A binder for this site has to satisfy two kinds of chemistry at once. The target, a lipocalin family protein from Winogradskyella sp., presents strands and loops on which hydrophobic side chains lie among many aspartates and glutamates. Covering the greasy patches risks stripping water from nearby carboxylates, which is costly unless they find new partners. Every structure and outcome described here is computed, and none has been measured.

Target sequence: MKRLIIMLAAVCISQVYYSCSKDENQENIGVLLIGEWQPRQFVYNCEGIGENTVETGTFCDQDRLIFLANGTFSSISYDNEDNCSTSQSFSGNWAVAENDLFLVVDEDPSVAQIFRANSQILRLGDLLTDNPCDTNFDSQEPSFYYYEYQRVED

Starting design, an 89-residue minibinder: SEEKAKRVVKALLDFMSPDERRQVEELVKRTGSSPRSILRAILRVLQSSASSSSSLKARKRRRFGNFPNFSAFREAHPELFKDLLEFLQ

Predicted structure:
């Protein structure tokens, strides 16, 4: 009886100690995503041009991307061509594993890559799977694109 | 489990066209061949194919509006689709 209780306590302590001693809890990109974000830039790099292209002219001030701690997200995007008077929205679930952002809307999953996340900036995008850039005759693969968001402060 | 992930990956690849499988192979060369890396590559190819547009202007406008339709896969493999969603969590 006493030896079994001591063994169970040692197992519980080891599991708690093992969890506390893992520094993996300090790398928490998911916690950095929690909050409200406003898009500011669309950025891409087509292989062979050397520098990133930065575009700023397609975002409305009301555009929002929101990640909640309960695992839900919402996104609303306004059309700047009609004075930001119509919108498109999505909502669903989110999760982060390493640098991947997984989203689920109406049971359909998708993935985005997190290029950067800190207290002020979020860069979400992907590696290009085709050559959407009309940059040369040899159809070079562009390397990536992302949206850069700025955190909305209270 | 890894065995569940491999079964999900295999079933997804069987639903894909030869061109889509080729795109997955190219991504895996860049990102790795673990079951998670292959699944990530599959999702990226499927969401790119659902767009029908390859221009960067079209991608710029579509931010979060390009979710692949899994209804046929879900109907054919409901338990594997449940495993897919659990694996992503």
């Amino acid at each position: 009886m006493k030896r079994l209780i001591i063994m169970l306590a040692a197992v519980c302590i080891s599991q708690v100690y093992y969890s506390c001693s893992k520094d993996e809890n300090q790398e928490n990109i998911g916690v950095l995503l929690i909050g409200e974000w406003q898009p500011r830039q669309f950025v891409y790099n087509c292989e062979g041009i050397g520098e990133n292209t930065v575009e700023t002219g397609t975002f409305c001030d009301q555009d929002r991307l929101i990640f909640l701690a309960n695992g839900t997200f919402s996104s609303i995007s306004y059309d700047n061509e009609d004075n930001c008077s119509t919108s498109q929205s999505f909502s669903g679930n989110w999760a982060v594993a390493e640098n991947d952002l997984f989203l689920v809307v109406d049971e359909d999953p998708s993935v985005a890559q997190i290029f950067r996340a800190n207290s002020q900036i979020l860069r979400l995008g992907d590696l290009l799977t085709d050559n959407p850039c009309d940059t040369n005759f040899d159809s070079q693969e562009p390397s990536f694109y992302y949206y850069e968001y700025q955190r909305v402060e209270d | 489990s890894e065995e569940k992930a491999k079964r999900v990956v295999k079933a997804l690849l069987d639903f894909m066209s030869p061109d889509e499988r080729r795109q997955v192979e190219e991504l895996v060369k860049r990102t790795g061949s673990s079951p998670r890396s292959i699944l990530r590559a599959i999702l990226r190819v499927l969401q790119s194919s659902a767009s029908s547009s390859s221009s960067l202007k079209a991608r710029k406008r579509r931010r979060f509006g390009n979710f692949p339709n899994f209804s046929a896969f879900r109907e054919a493999h409901p338990e594997l689709f449940k495993d897919l969603l659990e694996f992503l969590q």

The binder meets the target mainly through helices 3 to 6 and the loop after helix 4. Each mutant is compared with the parent sequence, meaning the best design up to that point. Replacements are always in the binder.

## Mutant 1: L84I

Leu84, in binder helix 6, only grazes target Pro109. Replacing it with isoleucine is predicted to be very harmful, and the mutant cannot be placed on the target with confidence. So slight a contact does not explain this. Isoleucine branches close to the backbone and suits helices less well than leucine, so the trouble may lie within the binder.

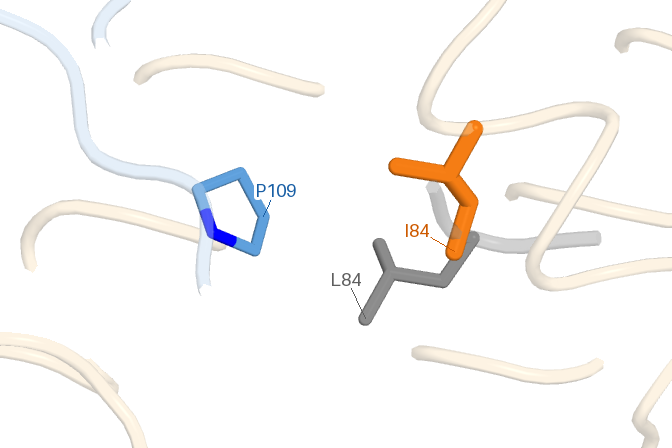
L84I near target Pro109, with the old side chain in gray, the new one in orange and target residues in blue. Dashes in these pictures mark polar contacts in a single prediction; a bond that most other predictions lack is treated as absent in the text.

## Mutant 2: L85K

Next along the helix, Leu85 rests against target Val104 and Pro109. With lysine here, the modelled interaction gets much weaker. Lys85 forms a salt bridge with target Glu107, but the binder moves and its Arg74 loses that same partner. The new ion pair apparently just displaces an existing one, at the price of a hydrophobic contact.

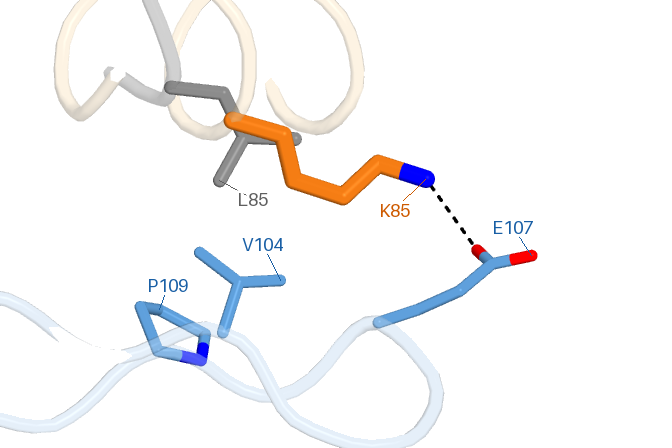
L85K with target Val104, Glu107 and Pro109.

## Mutant 3: F64Y

Phe64, in the binder's loop, nestles among target Leu65, Leu103 and Leu124. Adding a hydroxyl to its ring is expected to hurt. Tyr64 hydrogen-bonds to target Tyr149 and keeps Leu65, but leaves the other leucines as the binder repositions. Binder Arg44 also loses its salt bridge to target Asp100. The hydroxyl's need for a polar partner probably draws the ring out of its hydrophobic seat.

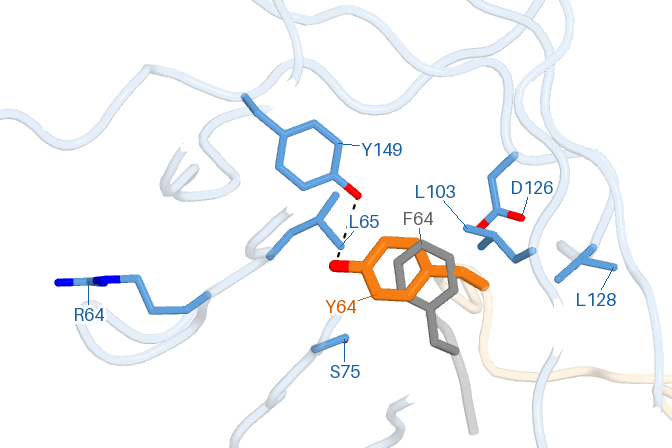
F64Y with target Leu65, Ser75, Leu103 and Tyr149.

## Mutant 4: L56V

Leu56, in binder helix 4, lies against target Tyr44, Leu128 and Pro132. Shortening it to valine is predicted to be harmless, though no improvement, and the parent sequence stays. Val56 trades Leu128 for Phe42 and keeps the rest, suggesting that this patch accepts aliphatic side chains of somewhat different sizes.

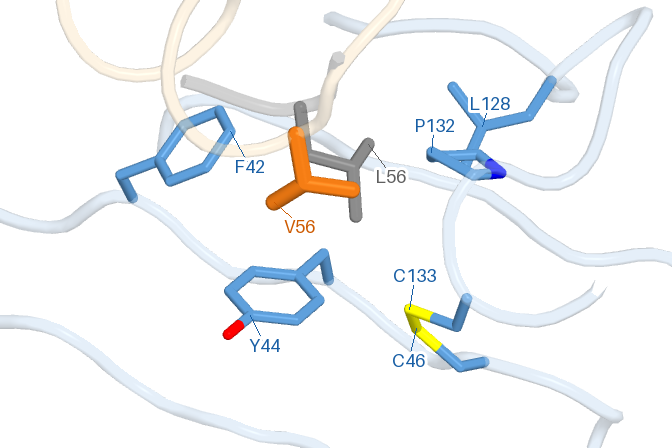
L56V with target Phe42, Tyr44, Leu128 and Pro132.

## Mutant 5: R61Y and F70L

Binder Arg61 brushes target Tyr147, while binder Phe70 contacts target Asp108 and Pro109 and makes a backbone hydrogen bond to Asp108. Together, the replacements give a predicted loss. Tyr61 hydrogen-bonds to target Glu81, but Leu70 retains only Pro109, and the bridge from binder Arg74 to target Glu107 disappears. A looser grip on this acidic loop may be responsible, although the effects of the two replacements cannot be separated.

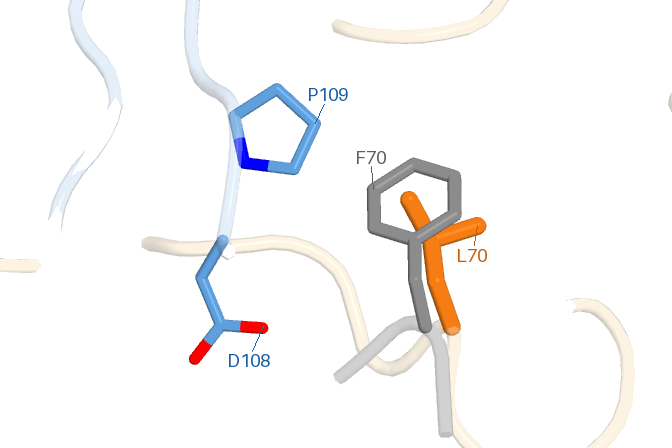
F70L with target Asp108 and Pro109.

## Mutant 6: F64R

This time arginine takes the place of Phe64 among the target's leucines. The change is predicted to destabilize the complex. Arg64 abandons the cluster and merely skims target Phe90. As with tyrosine, a polar end seems poorly suited to this spot, however acidic the wider surface is.

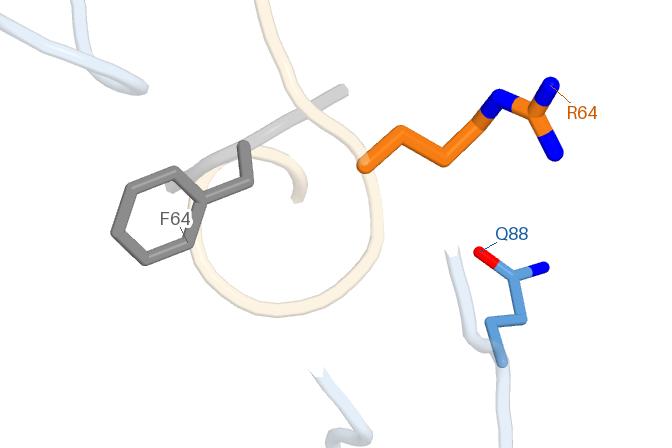
F64R near target Gln88, with the old binder superimposed on the new pose.

## Mutant 7: R36E

Arg36, in binder helix 3, makes only glancing contact with target Ala97 and Phe102. Reversing its charge brings a large predicted loss, with no reliable binding arrangement found. The direct contacts offer little explanation, but target Glu98 and Asp100 belong to the same stretch and could repel a glutamate. Charge can act without close contact.

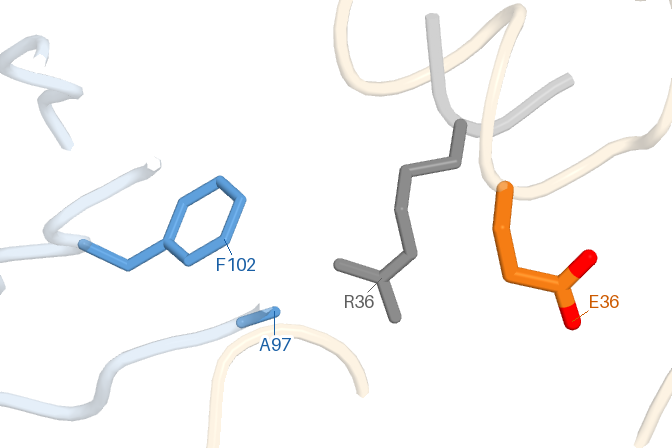
R36E near target Ala97 and Phe102.

## Mutant 8: R59Y and F67P

Binder Arg59 lies against target Leu128, pairs with Asp130 and makes a backbone hydrogen bond to Tyr147. Binder Phe67 covers target Leu103, Val105, Asp108 and Ser110. The modelled interaction is about as strong after both replacements, and neither is kept.

In a somewhat different placement, Tyr59 hydrogen-bonds to Asp130 and adds target Pro132 and Tyr145, while Pro67 reaches only Val105 and Asp108. A gain at one position might offset a loss at the other, so neither replacement can be assumed neutral alone.

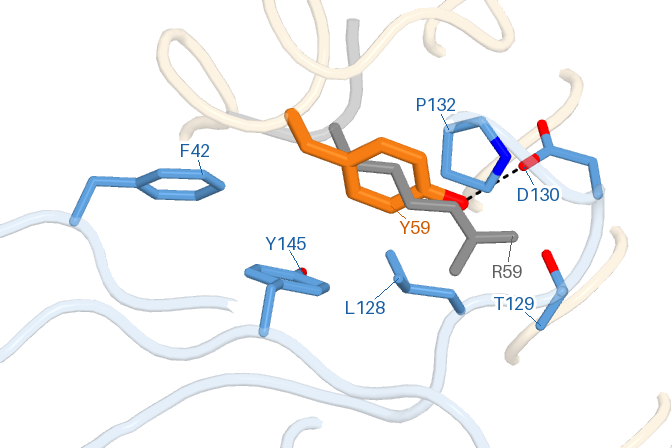
R59Y with target Leu128, Asp130, Pro132 and Tyr145.

## Mutant 9: R74S

From binder helix 5, Arg74 forms salt bridges with target Glu107 and Asp108. Serine in its place is expected to hurt severely, and no trustworthy model of the complex emerges. With neither the charge nor the reach of arginine, it probably leaves the acidic loop without an important anchor.

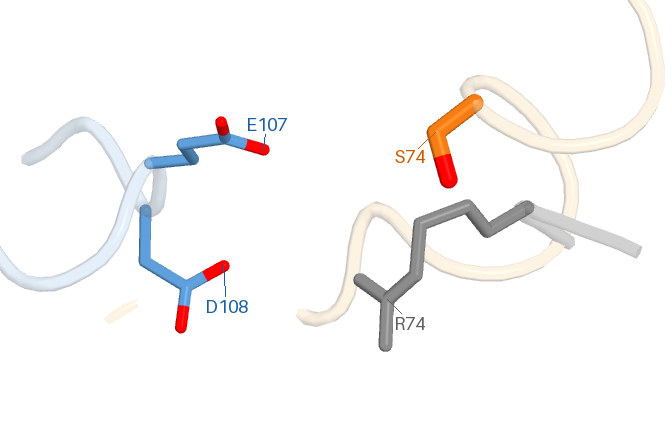
R74S with target Glu107 and Asp108.

## Mutant 10: F81H

Phe81, in binder helix 6, leans on target Glu107 and Pro109. Histidine here is predicted to be helpful, and this mutant becomes the parent sequence. His81 stays against Glu107 and hydrogen-bonds to its backbone. Binder Leu85 also gains contact with Glu107, although binder Arg44 loses its bridge to target Asp100. The likely advantage is that histidine keeps a flat ring while offering a polar group to a polar loop.

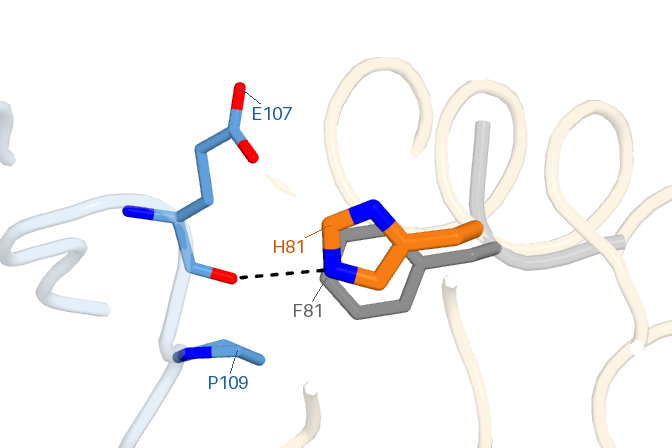
F81H with target Glu107 and Pro109.

## Mutant 11: H81I

The newly installed His81, with its hydrogen bond to the backbone of target Glu107, now gives way to isoleucine. The modelled interaction becomes far weaker. Ile81 hardly reaches Glu107, and binder Arg63 loses a backbone hydrogen bond to target Tyr147. Phenylalanine could not hydrogen-bond through its side chain either, so the loss of a flat ring, or the branching in a helix, may add to the cost.

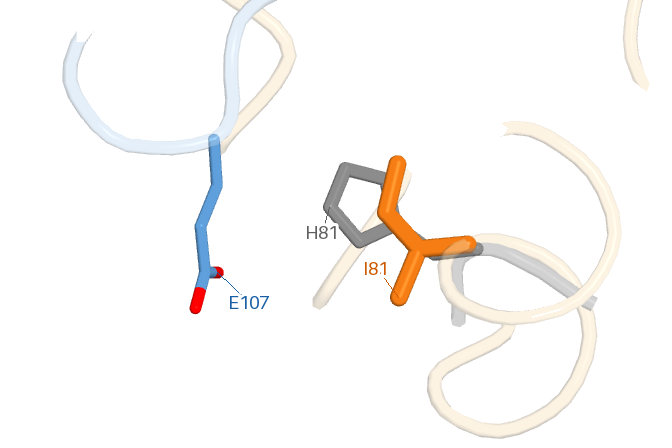
H81I beside target Glu107.

## Mutant 12: P68Y

Pro68, in the binder's loop, sits at the fringe of target Asp108, Pro109 and Ser110. Tyrosine produces neither a predicted gain nor a loss and is not adopted. Tyr68 only brushes Asp108, so its extra bulk seems to find little to rest on.

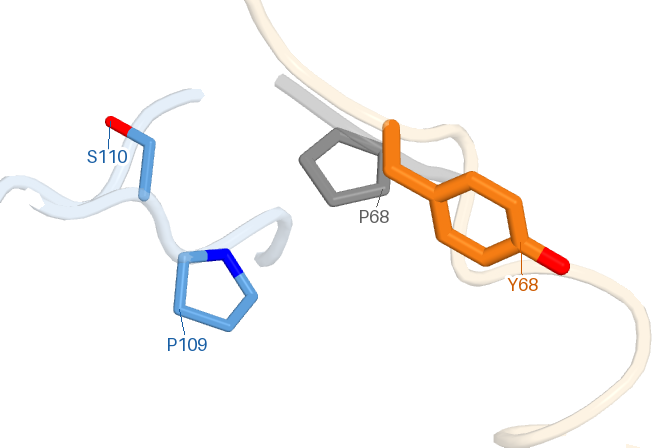
P68Y near target Pro109 and Ser110.

## Mutant 13: S54N

Ser54, just before binder helix 4, hydrogen-bonds to target Asp130. Asparagine is predicted to stabilize the complex and joins His81 in the parent sequence. Asn54 bonds to the same aspartate. Elsewhere, binder Arg63 gains contact with target Ser77, and binder Arg74 lets go of target Asp108. These contacts do not clearly explain the gain, though the longer amide may reach Asp130 with better geometry.

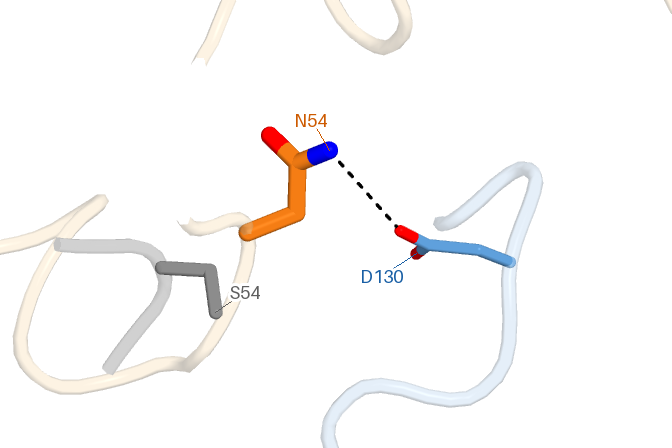
S54N with target Asp130.

## Mutant 14: R30E

Arg30, in binder helix 2, lightly touches target Pro142. This charge reversal is predicted to be harmless but brings no benefit, so arginine remains. Glu30 has no lasting contact with the target. Unlike Arg36, this position perhaps lies far enough from the acidic patches for its charge to matter little.

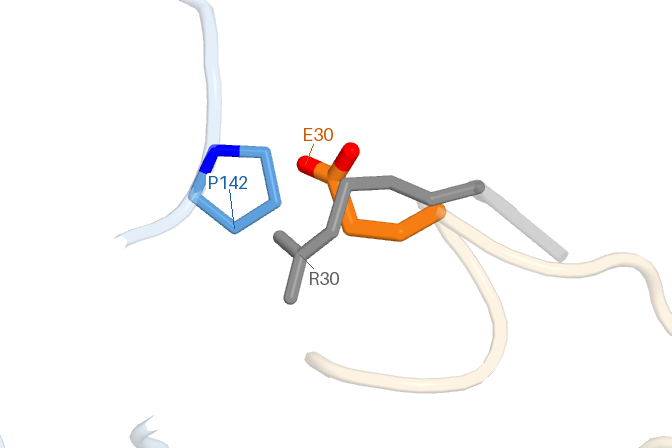
R30E near target Pro142.

## Mutant 15: S37K and R40A

In binder helix 3, Ser37 has no persistent target contact, while Arg40 pairs with target Glu98 and Asp100 and lies against Val111. The combined replacement is expected to help, and both changes enter the parent sequence.

Lys37 takes over the salt bridges, Ala40 sits against target Phe102, and binder Arg44 now contacts Val111. Moving the positive charge one helical turn plausibly preserves the ion pairs while letting the helix settle onto the hydrophobic surface. Neither replacement is tested alone, so the credit belongs to the pair.

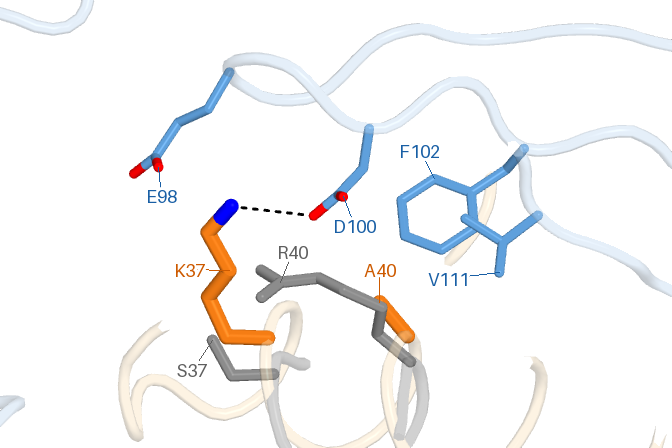
S37K and R40A with target Glu98, Asp100, Phe102 and Val111.

## Mutant 16: R74F

In the current parent sequence, binder Arg74 pairs with target Glu107. Exchanging it for phenylalanine is predicted to be harmful. Phe74 reaches target Pro109, but the salt bridge is gone and binder Leu85 loses its own contact with that proline. Together with the serine result, this suggests that the position needs positive charge, for which bulk is an incomplete substitute.

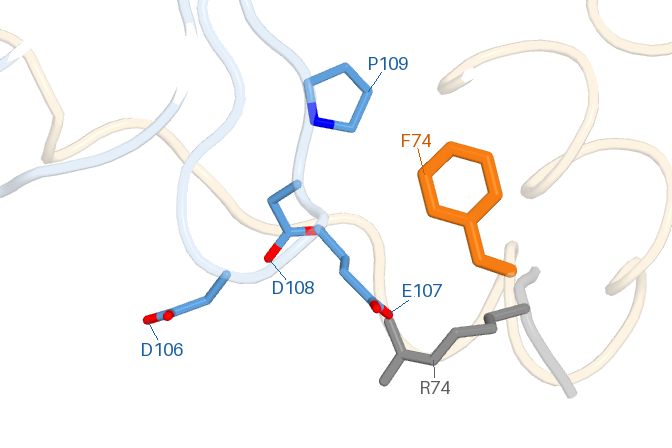
R74F with target Glu107, Asp108 and Pro109.

## Mutant 17: D14E

Asp14, in binder helix 1, has no regular partner on the target. Lengthening it to glutamate leaves the modelled interaction essentially unchanged, and the parent sequence stands. Glu14 finds no partner either, as might be anticipated for a conservative replacement outside the interface.

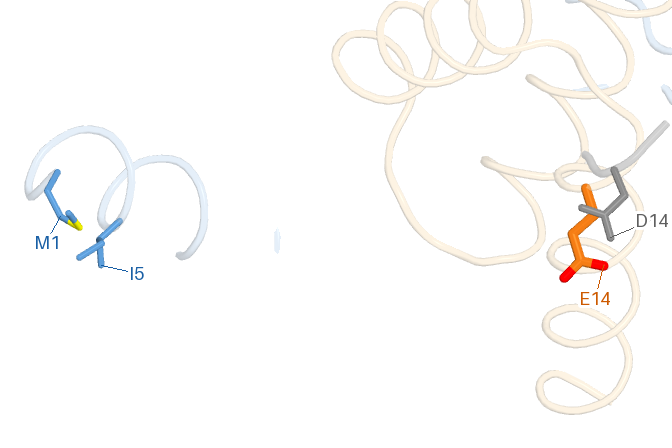
D14E with target Met1 and Ile5.

## Mutant 18: G65Y

Gly65, in the binder's loop, makes faint contact with target Phe90. Tyrosine here is expected neither to help nor to hurt, and it is not carried forward. Tyr65 lies against target Leu65, Ser75 and Phe90 and hydrogen-bonds to Ser75, while binder Arg63 loses target Ser77. That loss, or giving up glycine's backbone freedom, may cancel the value of the new contacts.

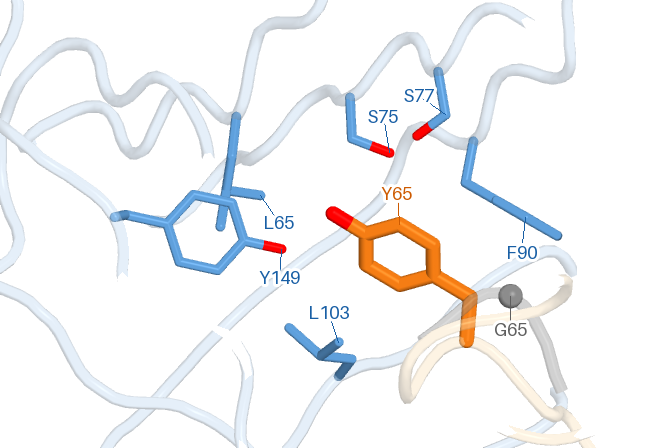
G65Y with target Leu65, Ser75, Ser77 and Phe90.

## What this target wants

The best design overall is mutant 15, which carries S37K, R40A, S54N and F81H. Its interface is modelled with confidence, and its predicted binding is much stronger than that of the starting design.

Final sequence: SEEKAKRVVKALLDFMSPDERRQVEELVKRTGSSPRKILAAILRVLQSSASSSNSLKARKRRRFGNFPNFSAFREAHPELHKDLLEFLQ

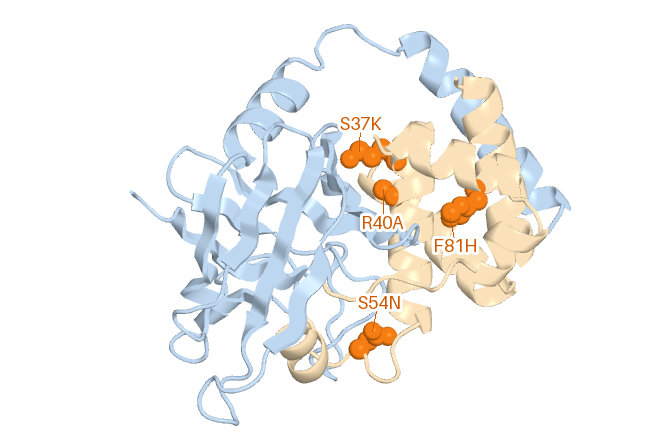
The final complex, with the target in pale blue, the binder in pale orange and the side chains that differ from the start as orange spheres.

The predictions favor positive charge placed precisely against the target's acids. Binder Arg74 serves target Glu107, and binder Lys37, introduced together with a small Ala40, serves Glu98 and Asp100. In the final model, binder Arg44, Lys60, Arg61 and Arg63 form further salt bridges, though none is tested individually.

Between these charges, the models favor nonpolar side chains: binder Phe64 near target Leu124, binder Leu85 on target Val104 and Pro109, and leucine or valine at binder position 56. Binder Leu43, Phe67, Phe70 and Leu88 extend this hydrophobic cover. At the target's acidic loops, the preferred hydrogen-bonding partners are binder His81 for the Glu107 backbone and binder Asn54 for Asp130.

The predictions argue against polar ends at binder position 64, lysine at 85, glutamate at 36, removing the charge at 74, and isoleucine at 81 or 84. They also give no reason to add large rings at 65 or 68, where extra bulk brings no computed benefit.